# Reshaping a minibinder against L-2-amino-thiazoline-4-carboxylic acid hydrolase

The binder covered a mostly helical surface of bacterial L-2-amino-thiazoline-4-carboxylic acid hydrolase, where a tryptophan, a methionine and several leucines and isoleucines lay among charged side chains, many of them arginines.

Target sequence: MKLPSPPPTPVEERWKRLCQALAAERINLYFDLKKILGDEKGEEVFKKLYDEGIKRIRKNFPGGKLPVGELMRRELTSFPMLGFELTIDEVEEDGETTYYEHLTKCPFLDMARKMNTPEIPCDFLCNYDVELAIKDKRGRWEIISRMGDGAEECVFKIREWKE

Starting binder, 93 residues: MSEDDKADTQEAIALIEYYGKLTKNPKDKKVIKKILDVLQDYADDDDGEITYEELRAKVMDLLDDMDSFEFIILTLAVIDHLKALMNGTAPFR

Predicted complex (target, then binder):
């Protein structure tokens, strides 16, 4: 005999819970690896897993990457699917097309705060994103500000890679 | 298919439809419609002739055509959660 179910949760709330669960899983993976393997080894393994995930995504791109402008346009629709809120400005600056990405809501930071984590996800997600993008010559990313540091917005400055 | 399994599948359909509506890419919109049709066929399969494994395989084949990785990740999570509920296990293991 099953207990009676409560009324269905609205679909928007179920979507938010799904996004929170996915964020929590990635955050927990980072901390679980450090707990099991120690801080240094756990961070090394987490970064390798992060890099392998990026490689799987890139397999579907012609030539293994997208032009930065195309990537920026995709992010405006794809990031909100995961619960981000962002805008992107395209400007001509120093003779180059430059993109400024402004995040006003980050589901990973929100979830890490709910979980009261000892490290902010900016240090092991966004920092790794930037580091790996430069290493792989996918673009020139700079972190201008992070909400995890107390800023009102995360701001990223992004330009196409130059040889 | 049991009444609970049908209700769970309808909830998955509603969830996928909700976040899928953010998609603006016409190619991806067509794939999403096909995925929703496959799930609806599964929900309507009163005789249980479609197995979960067959459902998952069809959805995976369709997801190969998607450009949105965020949609793929969310949809796989939804489909794999459906399996756990059908098996009577806790959703978090």
């Amino acid at each position: 005999m099953k207990l009676p179910s409560p009324p269905p949760t609205p679909v928007e709330e179920r979507w938010k819970r799904l996004c929170q669960a996915l964020a929590a899983e990635r955050i927990n993976l980072y901390f679980d690896l450090k707990k099991i393997l120690g801080d240094e080894k756990g961070e090394e393994v987490f970064k390798k897993l992060y890099d392998e995930g990026i490689k799987r995504i890139r397999k579907n791109f012609p030539g293994g990457k997208l032009p930065v402008g195309e990537l920026m346009r995709r992010e405006l629709t794809s990031f909100p699917m995961l619960g981000f809120e962002l805008t992107i400005d395209e400007v001509e600056e120093d003779g180059e097309t430059t993109y400024y990405e402004h995040l006003t809501k980050c589901p990973f930071l929100d979830m890490a705060r709910k979980m009261n984590t000892p490290e902010i996800p900016c240090d092991f997600l966004c920092n790794y994103d930037v580091e790996l993008a430069i290493k792989d010559k996918r673009g020139r990313w700079e972190i201008i500000s992070r909400m995890g540091d107390g800023a009102e917005e995360c701001v990223f400055k992004i330009r196409e890679w130059k040889e | 298919m049991s009444e609970d399994d049908k209700a769970d599948t309808q909830e998955a359909i509603a969830l996928i439809e909700y976040y899928g509506k953010l998609t603006k890419n016409p190619k991806d919109k067509k794939v999403i419609k096909k995925i929703l049709d496959v799930l609806q066929d599964y929900a309507d399969d009163d005789d249980g002739e479609i197995t979960y494994e067959e459902l998952r395989a069809k959805v995976m084949d369709l997801l190969d055509d998607m450009d949105s990785f965020e949609f793929i990740i969310l949809t796989l999570a939804v489909i794999d959660h459906l399996k756990a509920l059908m098996n009577g296990t806790a959703p978090f293991r």

All structures and changes in binding described here came from computation, not experiment. At each step a script made swaps in the reference, meaning the best design so far. Swapped residues always belonged to the binder, which initially met the target mainly through its first and fourth helices.

## Step 1: leucine 15 to phenylalanine, phenylalanine 69 to glycine, glutamate 70 to glutamine

Predicted affinity was far lower than for the starting design, and the variant could not be placed reliably. Leu15 had rested on target Trp15 and Phe69 on target Ile57, while Glu70 had hydrogen-bonded to target Ser78. Glycine removes side-chain packing and tends to loosen helices, which may have contributed.

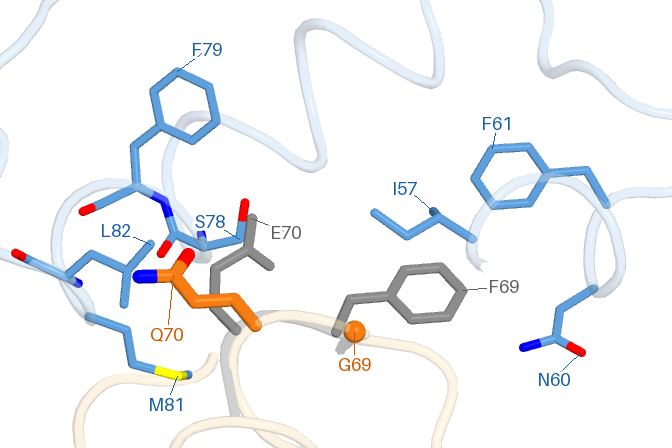
Glutamate 70 to glutamine and phenylalanine 69 to glycine on the earlier pose near target Ile57 and Ser78, with old side chains gray, new ones orange and target residues blue. The close-ups each come from a single predicted structure, whose polar contacts are dashed; the description keeps to bonds found in a majority of the models.

## Step 2: tyrosine 18 to histidine, tyrosine 19 to leucine, phenylalanine 71 to valine

These swaps gave much higher predicted affinity, and the variant became the reference. Three aromatic side chains shrank yet kept most of their partners. His18 still touched target Val11 and Trp15, though not Glu12; Leu19 stayed on target Trp15 and Val71 on target Met81.

Elsewhere, binder Leu22 exchanged target Pro80 for Trp15, binder Asp64 gained a salt bridge to target Arg56 and contact with Lys59, and binder Leu74 left target Leu18. Less bulk may have let the binder settle differently, although no single swap could be credited.

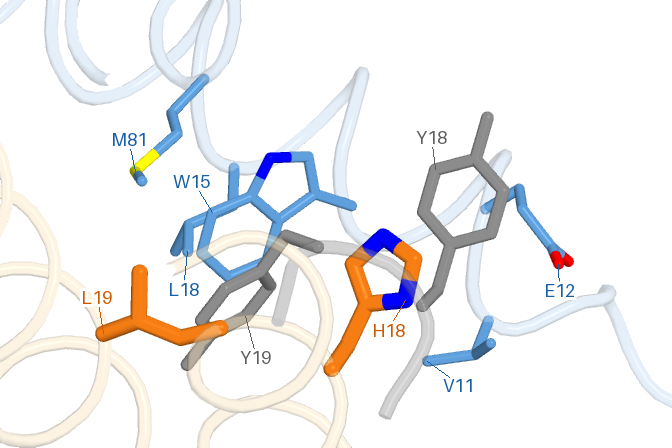
Tyrosine 18 to histidine and tyrosine 19 to leucine beside target Val11, Glu12 and Trp15.

## Step 3: proline 26 to lysine, phenylalanine 69 to glutamate

Predicted affinity fell sharply, and no dependable complex emerged. Phe69 had covered target Gly53 and Ile57, whereas Pro26 had no lasting partner. Lost aromatic packing or a change in the binder's second helix could have mattered, but the two were not separated.

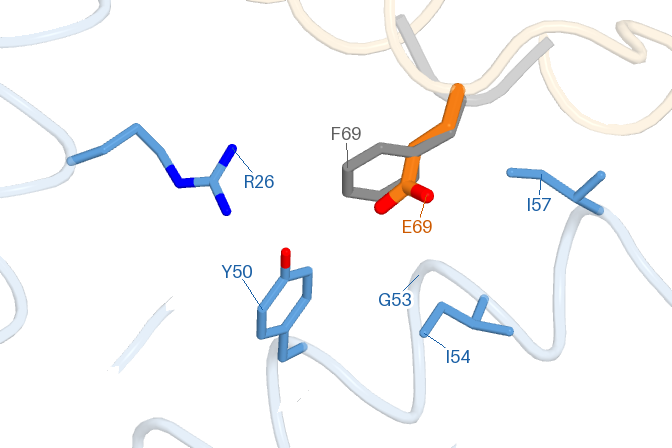
Phenylalanine 69 to glutamate, overlaid on the earlier pose near target Gly53 and Ile57.

## Step 4: leucine 15 to alanine, glutamate 70 to valine

The pair left predicted affinity far lower and the binder's position uncertain. Leu15 had lain against target Arg14 and Trp15. Glu70 had hydrogen-bonded to target Ser78 while touching Phe79 and Leu82. Alanine has little reach and valine's side chain cannot hydrogen-bond, so both patches plausibly suffered.

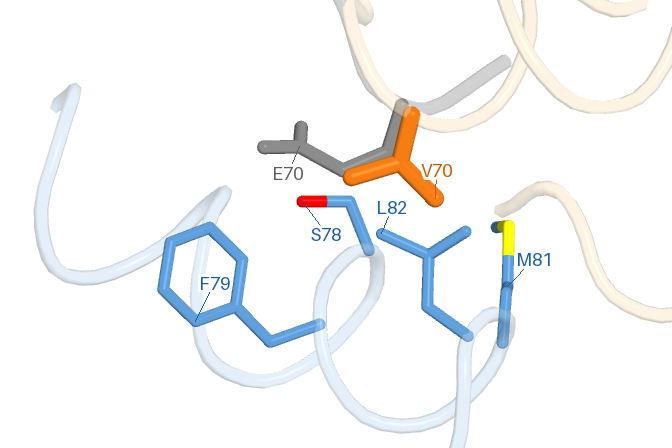
Glutamate 70 to valine on the earlier pose, beside target Ser78, Phe79 and Leu82.

## Step 5: leucine 19 to methionine, aspartate 67 to methionine

With two new methionines, predicted affinity was much lower. Leu19 had touched target Trp15, and Asp67, in a loop, had met target Phe61 and formed a salt bridge with Arg74. Neutral methionine cannot replace that charge pairing, a possible cost, though the variant's contacts were too uncertain to read.

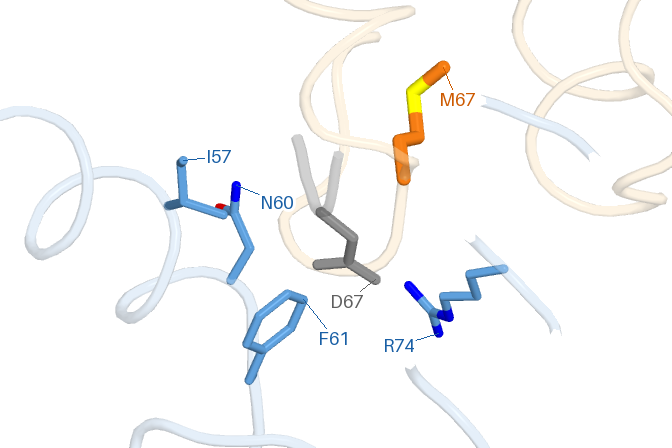
Aspartate 67 to methionine near target Phe61 and Arg74.

## Step 6: isoleucine 73 to valine, valine 78 to alanine, histidine 81 to glutamate

A large drop in predicted affinity followed, with no convincing placement. Ile73 had contacted target Leu22 and Leu82, Val78 had grazed target Trp15 and Leu18, and His81 had rested on that same Leu18. Trimming two side chains while adding charge may have suited this oily patch poorly.

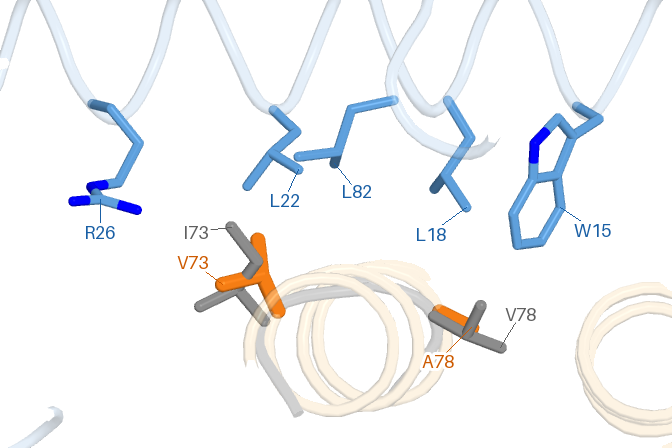
Isoleucine 73 to valine and valine 78 to alanine on the earlier pose, near target Trp15, Leu18 and Leu22.

## Step 7: glutamate 11 to lysine, lysine 24 to arginine, aspartate 67 to lysine

Predicted affinity came out far lower, and the complex was unresolved. Glu11 and Asp67 had formed salt bridges with target Arg14 and Arg74, respectively, while Lys24 had touched target Thr77. The two charge reversals probably replaced attraction to those arginines with repulsion.

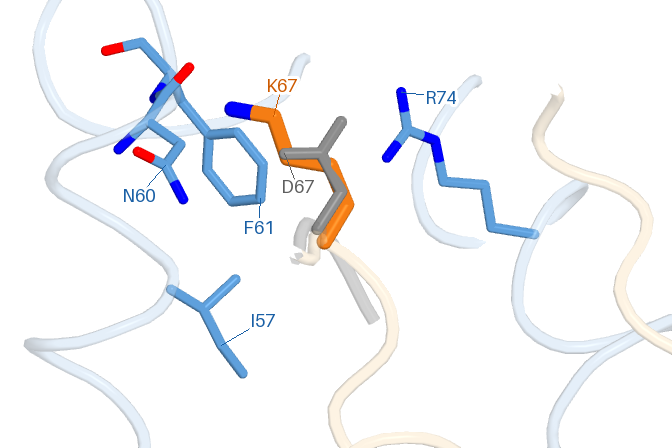
Aspartate 67 to lysine, superimposed on the earlier pose near target Phe61 and Arg74.

## Step 8: aspartate 64 to glutamine, aspartate 67 to glutamate, alanine 77 to isoleucine

This combination lowered predicted affinity greatly and gave no trustworthy arrangement. Asp64 had paired with target Arg56 and Lys59, Asp67 with target Arg74, and Ala77 had sat against target Leu18 and Leu22. Lost charge at 64, extra length at 67 or crowding at 77 could each have been responsible.

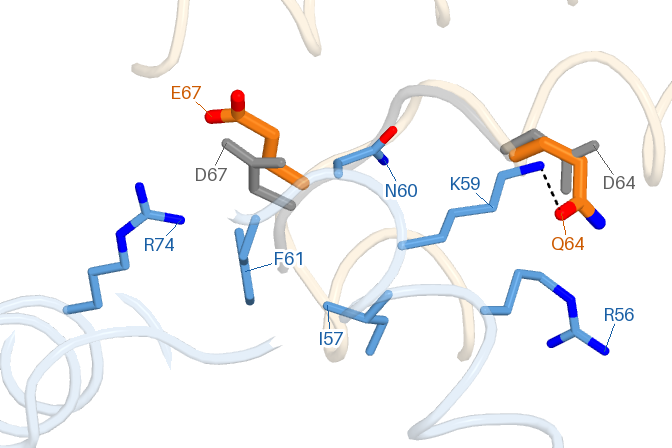
Aspartate 64 to glutamine and aspartate 67 to glutamate near target Arg56, Lys59 and Arg74.

## Step 9: leucine 19 to alanine, asparagine 25 to tryptophan

The variant's predicted affinity was far below the reference's, and its placement was doubtful. Leu19 had leaned on target Trp15, while Asn25 had only brushed target Arg74. Alanine may have been too short to cover the target's ring, or tryptophan too bulky for the binder's loop.

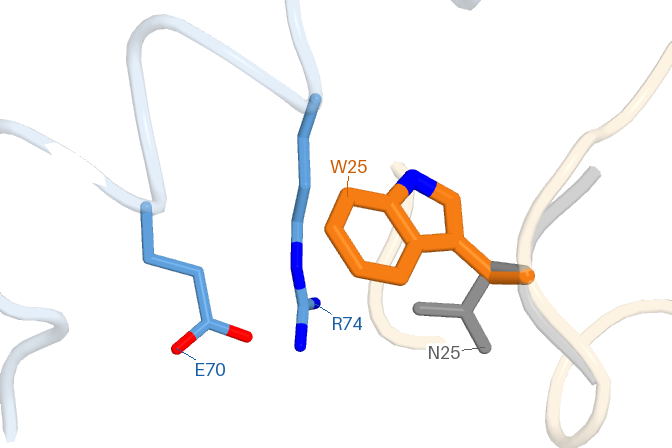
Asparagine 25 to tryptophan on the earlier pose, near the target's Glu70 and Arg74.

## Step 10: lysine 24 to phenylalanine, aspartate 67 to tryptophan, leucine 74 to tryptophan

Three added aromatics brought much lower predicted affinity and no reliable fit. Lys24 had met target Thr77, Asp67 target Phe61 and Arg74, and Leu74 target Trp15, Met81 and Leu82. Even a hydrophobic site has limited room, so crowding at 74 may have compounded the removal of an acid.

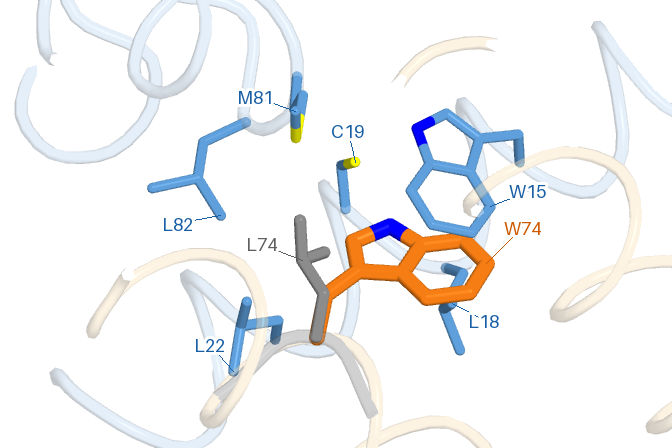
Leucine 74 to tryptophan, overlaid on the earlier pose among target Trp15, Met81 and Leu82.

## Step 11: leucine 22 to glutamine, threonine 23 to tryptophan, lysine 24 to arginine

Predicted affinity dropped steeply, leaving no clear binding mode. Binder Leu22 had spanned target Trp15 and Met81, Thr23 had skimmed that methionine, and Lys24 had contacted target Thr77. Polar glutamine was perhaps a poor partner for two nonpolar side chains, though its enlarged neighbours could also have interfered.

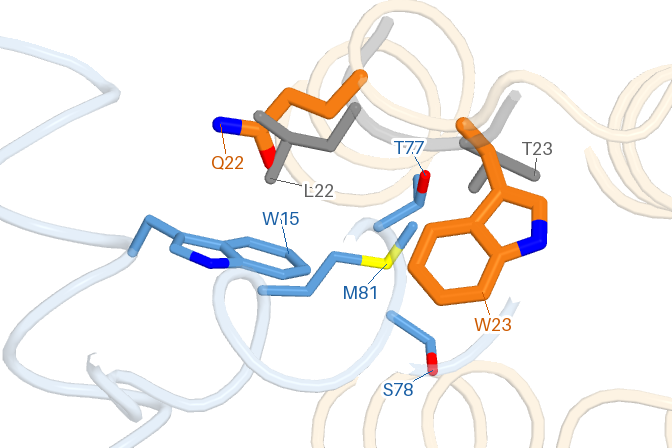
Leucine 22 to glutamine and threonine 23 to tryptophan on the earlier pose, near target Trp15 and Met81.

## Step 12: asparagine 25 to aspartate, methionine 60 to glutamate, phenylalanine 69 to glutamate

Predicted affinity was higher, making this the new reference. The contacts explained little: Asp25 had no steady partner, Glu60 only grazed target Arg56, and Glu69 kept target Ile57 but lost Gly53. Binder His18 gained target Glu12, while binder Ile73 lost target Leu82.

Added negative charge may have complemented the arginine-rich surface. Glutamate 69 had also appeared in step 3, which suggested that the loss there involved replacing Pro26 or depended on the combination.

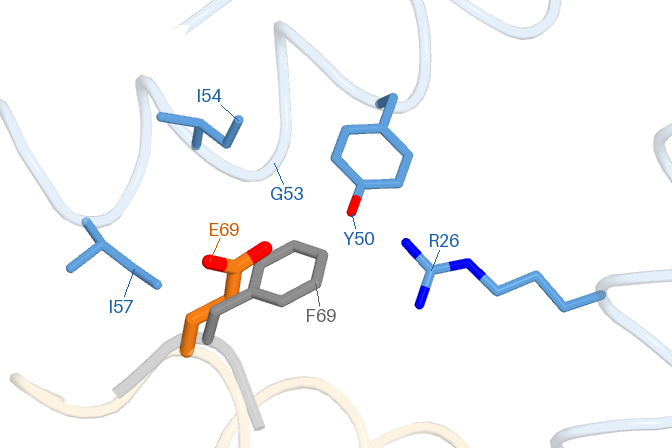
Phenylalanine 69 to glutamate near target Arg26, Gly53 and Ile57.

## Step 13: leucine 63 to valine, isoleucine 72 to valine

The two valines raised predicted affinity and were carried forward. Position 63 had no persistent target contact before or after. Ile72 had pressed on target Ile57, whereas Val72 only brushed it and Arg56. Meanwhile, binder Asp25 gained a salt bridge with target Arg74, so the benefit may have come indirectly, through a shift in how the binder sat.

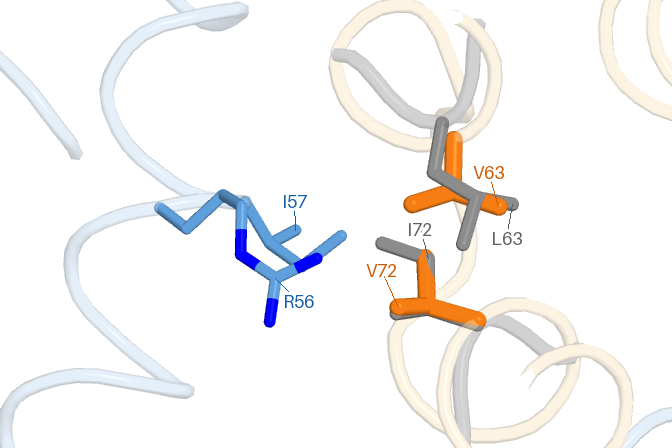
Isoleucine 72 to valine and leucine 63 to valine, with target Arg56 and Ile57.

## Step 14: valine 31 to threonine, aspartate 64 to serine, glutamate 70 to proline

Against the updated reference, predicted affinity was far lower. Position 31 stayed out of contact. Ser64 kept a backbone hydrogen bond with target Asn60 but lost the salt bridge to Lys59. Pro70 still touched target Ser78, Phe79 and Leu82 but made no hydrogen bond, and binder Asp25 lost its bridge to target Arg74. Packing alone apparently could not replace these polar links, and proline may also have strained the helix.

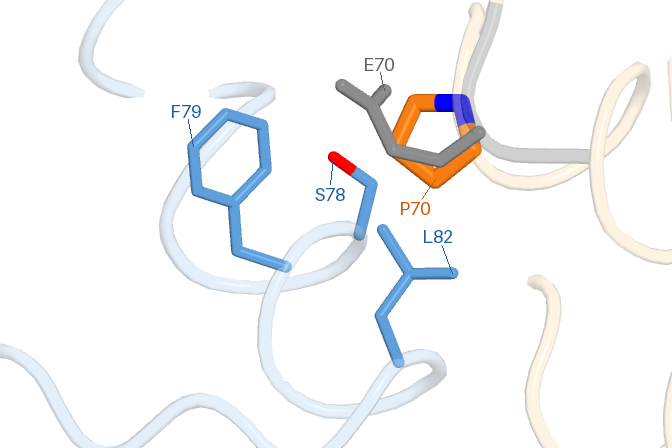
Glutamate 70 to proline beside target Ser78, Phe79 and Leu82.

## Step 15: aspartate 67 to isoleucine, valine 71 to phenylalanine, proline 91 to phenylalanine

Much lower predicted affinity resulted, without a credible complex. Asp67 had rested on target Phe61 and Val71 on target Met81, while Pro91 had scarcely reached target Ala21. Restoring phenylalanine 71 undid part of step 2 and may have reintroduced crowding, but either loop swap could also have hurt.

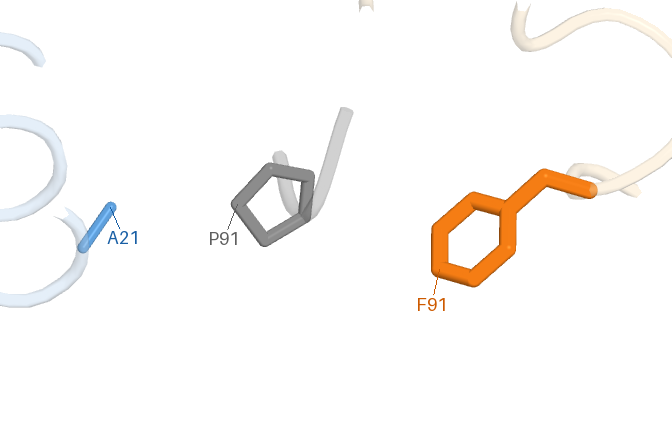
Proline 91 to phenylalanine on the earlier pose, near target Ala21.

## Step 16: leucine 15 to isoleucine, leucine 76 to lysine, arginine 93 to leucine

These swaps sent predicted affinity far lower and left the binder's orientation unclear. Leu15 had contacted target Arg14 and Trp15, Leu76 had grazed target Arg56, and Arg93 had no regular partner. Isoleucine branches nearer the backbone and may have fitted poorly, while lysine may have been repelled by target Arg56.

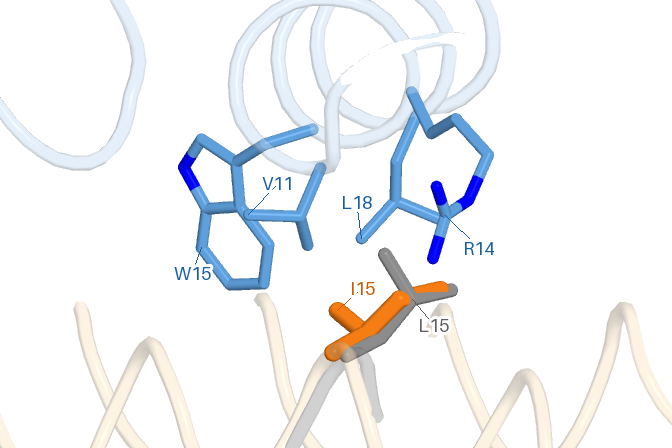
Leucine 15 to isoleucine, superimposed on the earlier pose beside target Arg14 and Trp15.

## Step 17: histidine 18 to tyrosine, valine 59 to isoleucine, glutamate 69 to phenylalanine

Predicted affinity was essentially unchanged, so the reference stayed. Like histidine, Tyr18 touched target Val11, Glu12 and Trp15, and Ile59 made no steady contact. Phe69 kept target Ile57 and traded Ile54 for Tyr50 and Gly53. Binder Ile73 and Leu74 gained target Leu82 and Leu22, respectively. Unless opposing effects cancelled, neither His18 nor Glu69 was essential to the earlier gains.

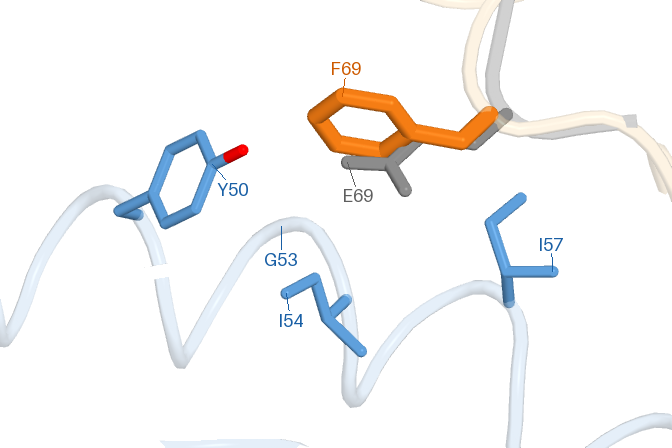
Glutamate 69 to phenylalanine among target Tyr50, Gly53, Ile54 and Ile57.

## Step 18: glutamate 69 to glutamine, isoleucine 73 to valine

The pair left predicted affinity about level and was not kept. Gln69 held target Ile57 but not Ile54, and Val73 still reached target Leu22. Charge at 69 therefore seemed dispensable, and the tolerance of valine 73 pointed toward the other swaps as the trouble in step 6.

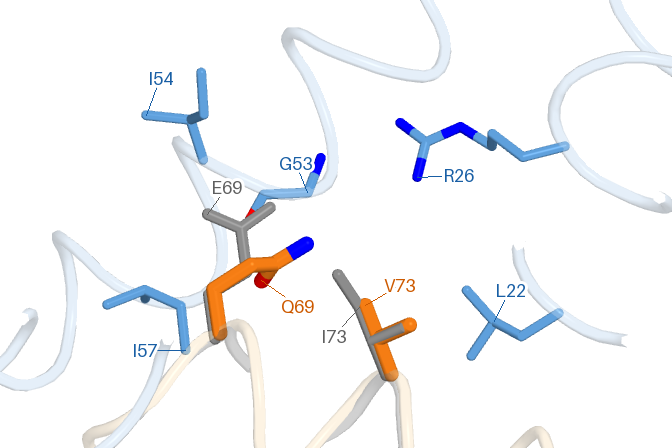
Glutamate 69 to glutamine and isoleucine 73 to valine near target Leu22, Ile54 and Ile57.

## The resulting design

The best design came from step 13, with far higher predicted affinity than the start. It carried His18, Leu19 and Val71 from step 2, Asp25, Glu60 and Glu69 from step 12, and finally Val63 and Val72.

Final sequence: MSEDDKADTQEAIALIEHLGKLTKDPKDKKVIKKILDVLQDYADDDDGEITYEELRAKVEDLVDDMDSEEVVILTLAVIDHLKALMNGTAPFR

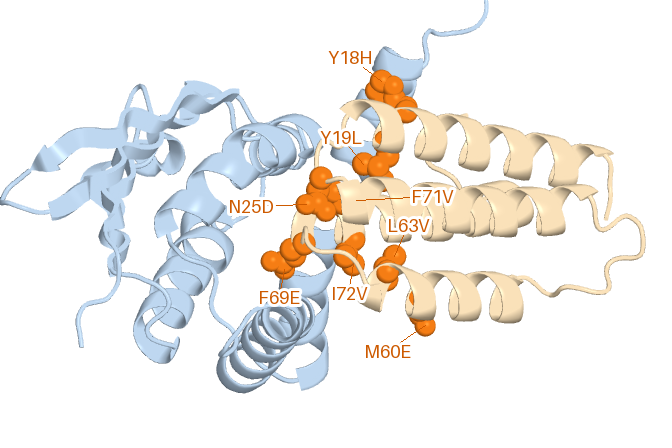
The final complex, with the target pale blue, the binder pale orange and side chains changed from the start as orange spheres.

## What this target wants from a binder

The predictions favored moderately sized nonpolar side chains over target Trp15, Met81 and Leu82: leucines at binder positions 15, 19, 22 and 74, and valine at 71. Binder Ala77 and His81 covered target Leu22 and Leu18.

Around that patch they favored acids: Glu11 for target Arg14, Asp25 for target Arg74, Asp64 for target Lys59, Asp67 beside target Phe61, and Glu70 hydrogen-bonding to target Ser78. There was latitude at binder positions 18 (histidine or tyrosine), 69 (glutamate, glutamine or phenylalanine) and 73 (isoleucine or valine).

The predictions disfavored combinations that put positive charge opposite target arginines, added large rings to the central patch or loops, replaced the contacting leucines, or removed the hydrogen bond at 70. Because every step bundled swaps, these preferences were better supported as patterns than as rules for single residues.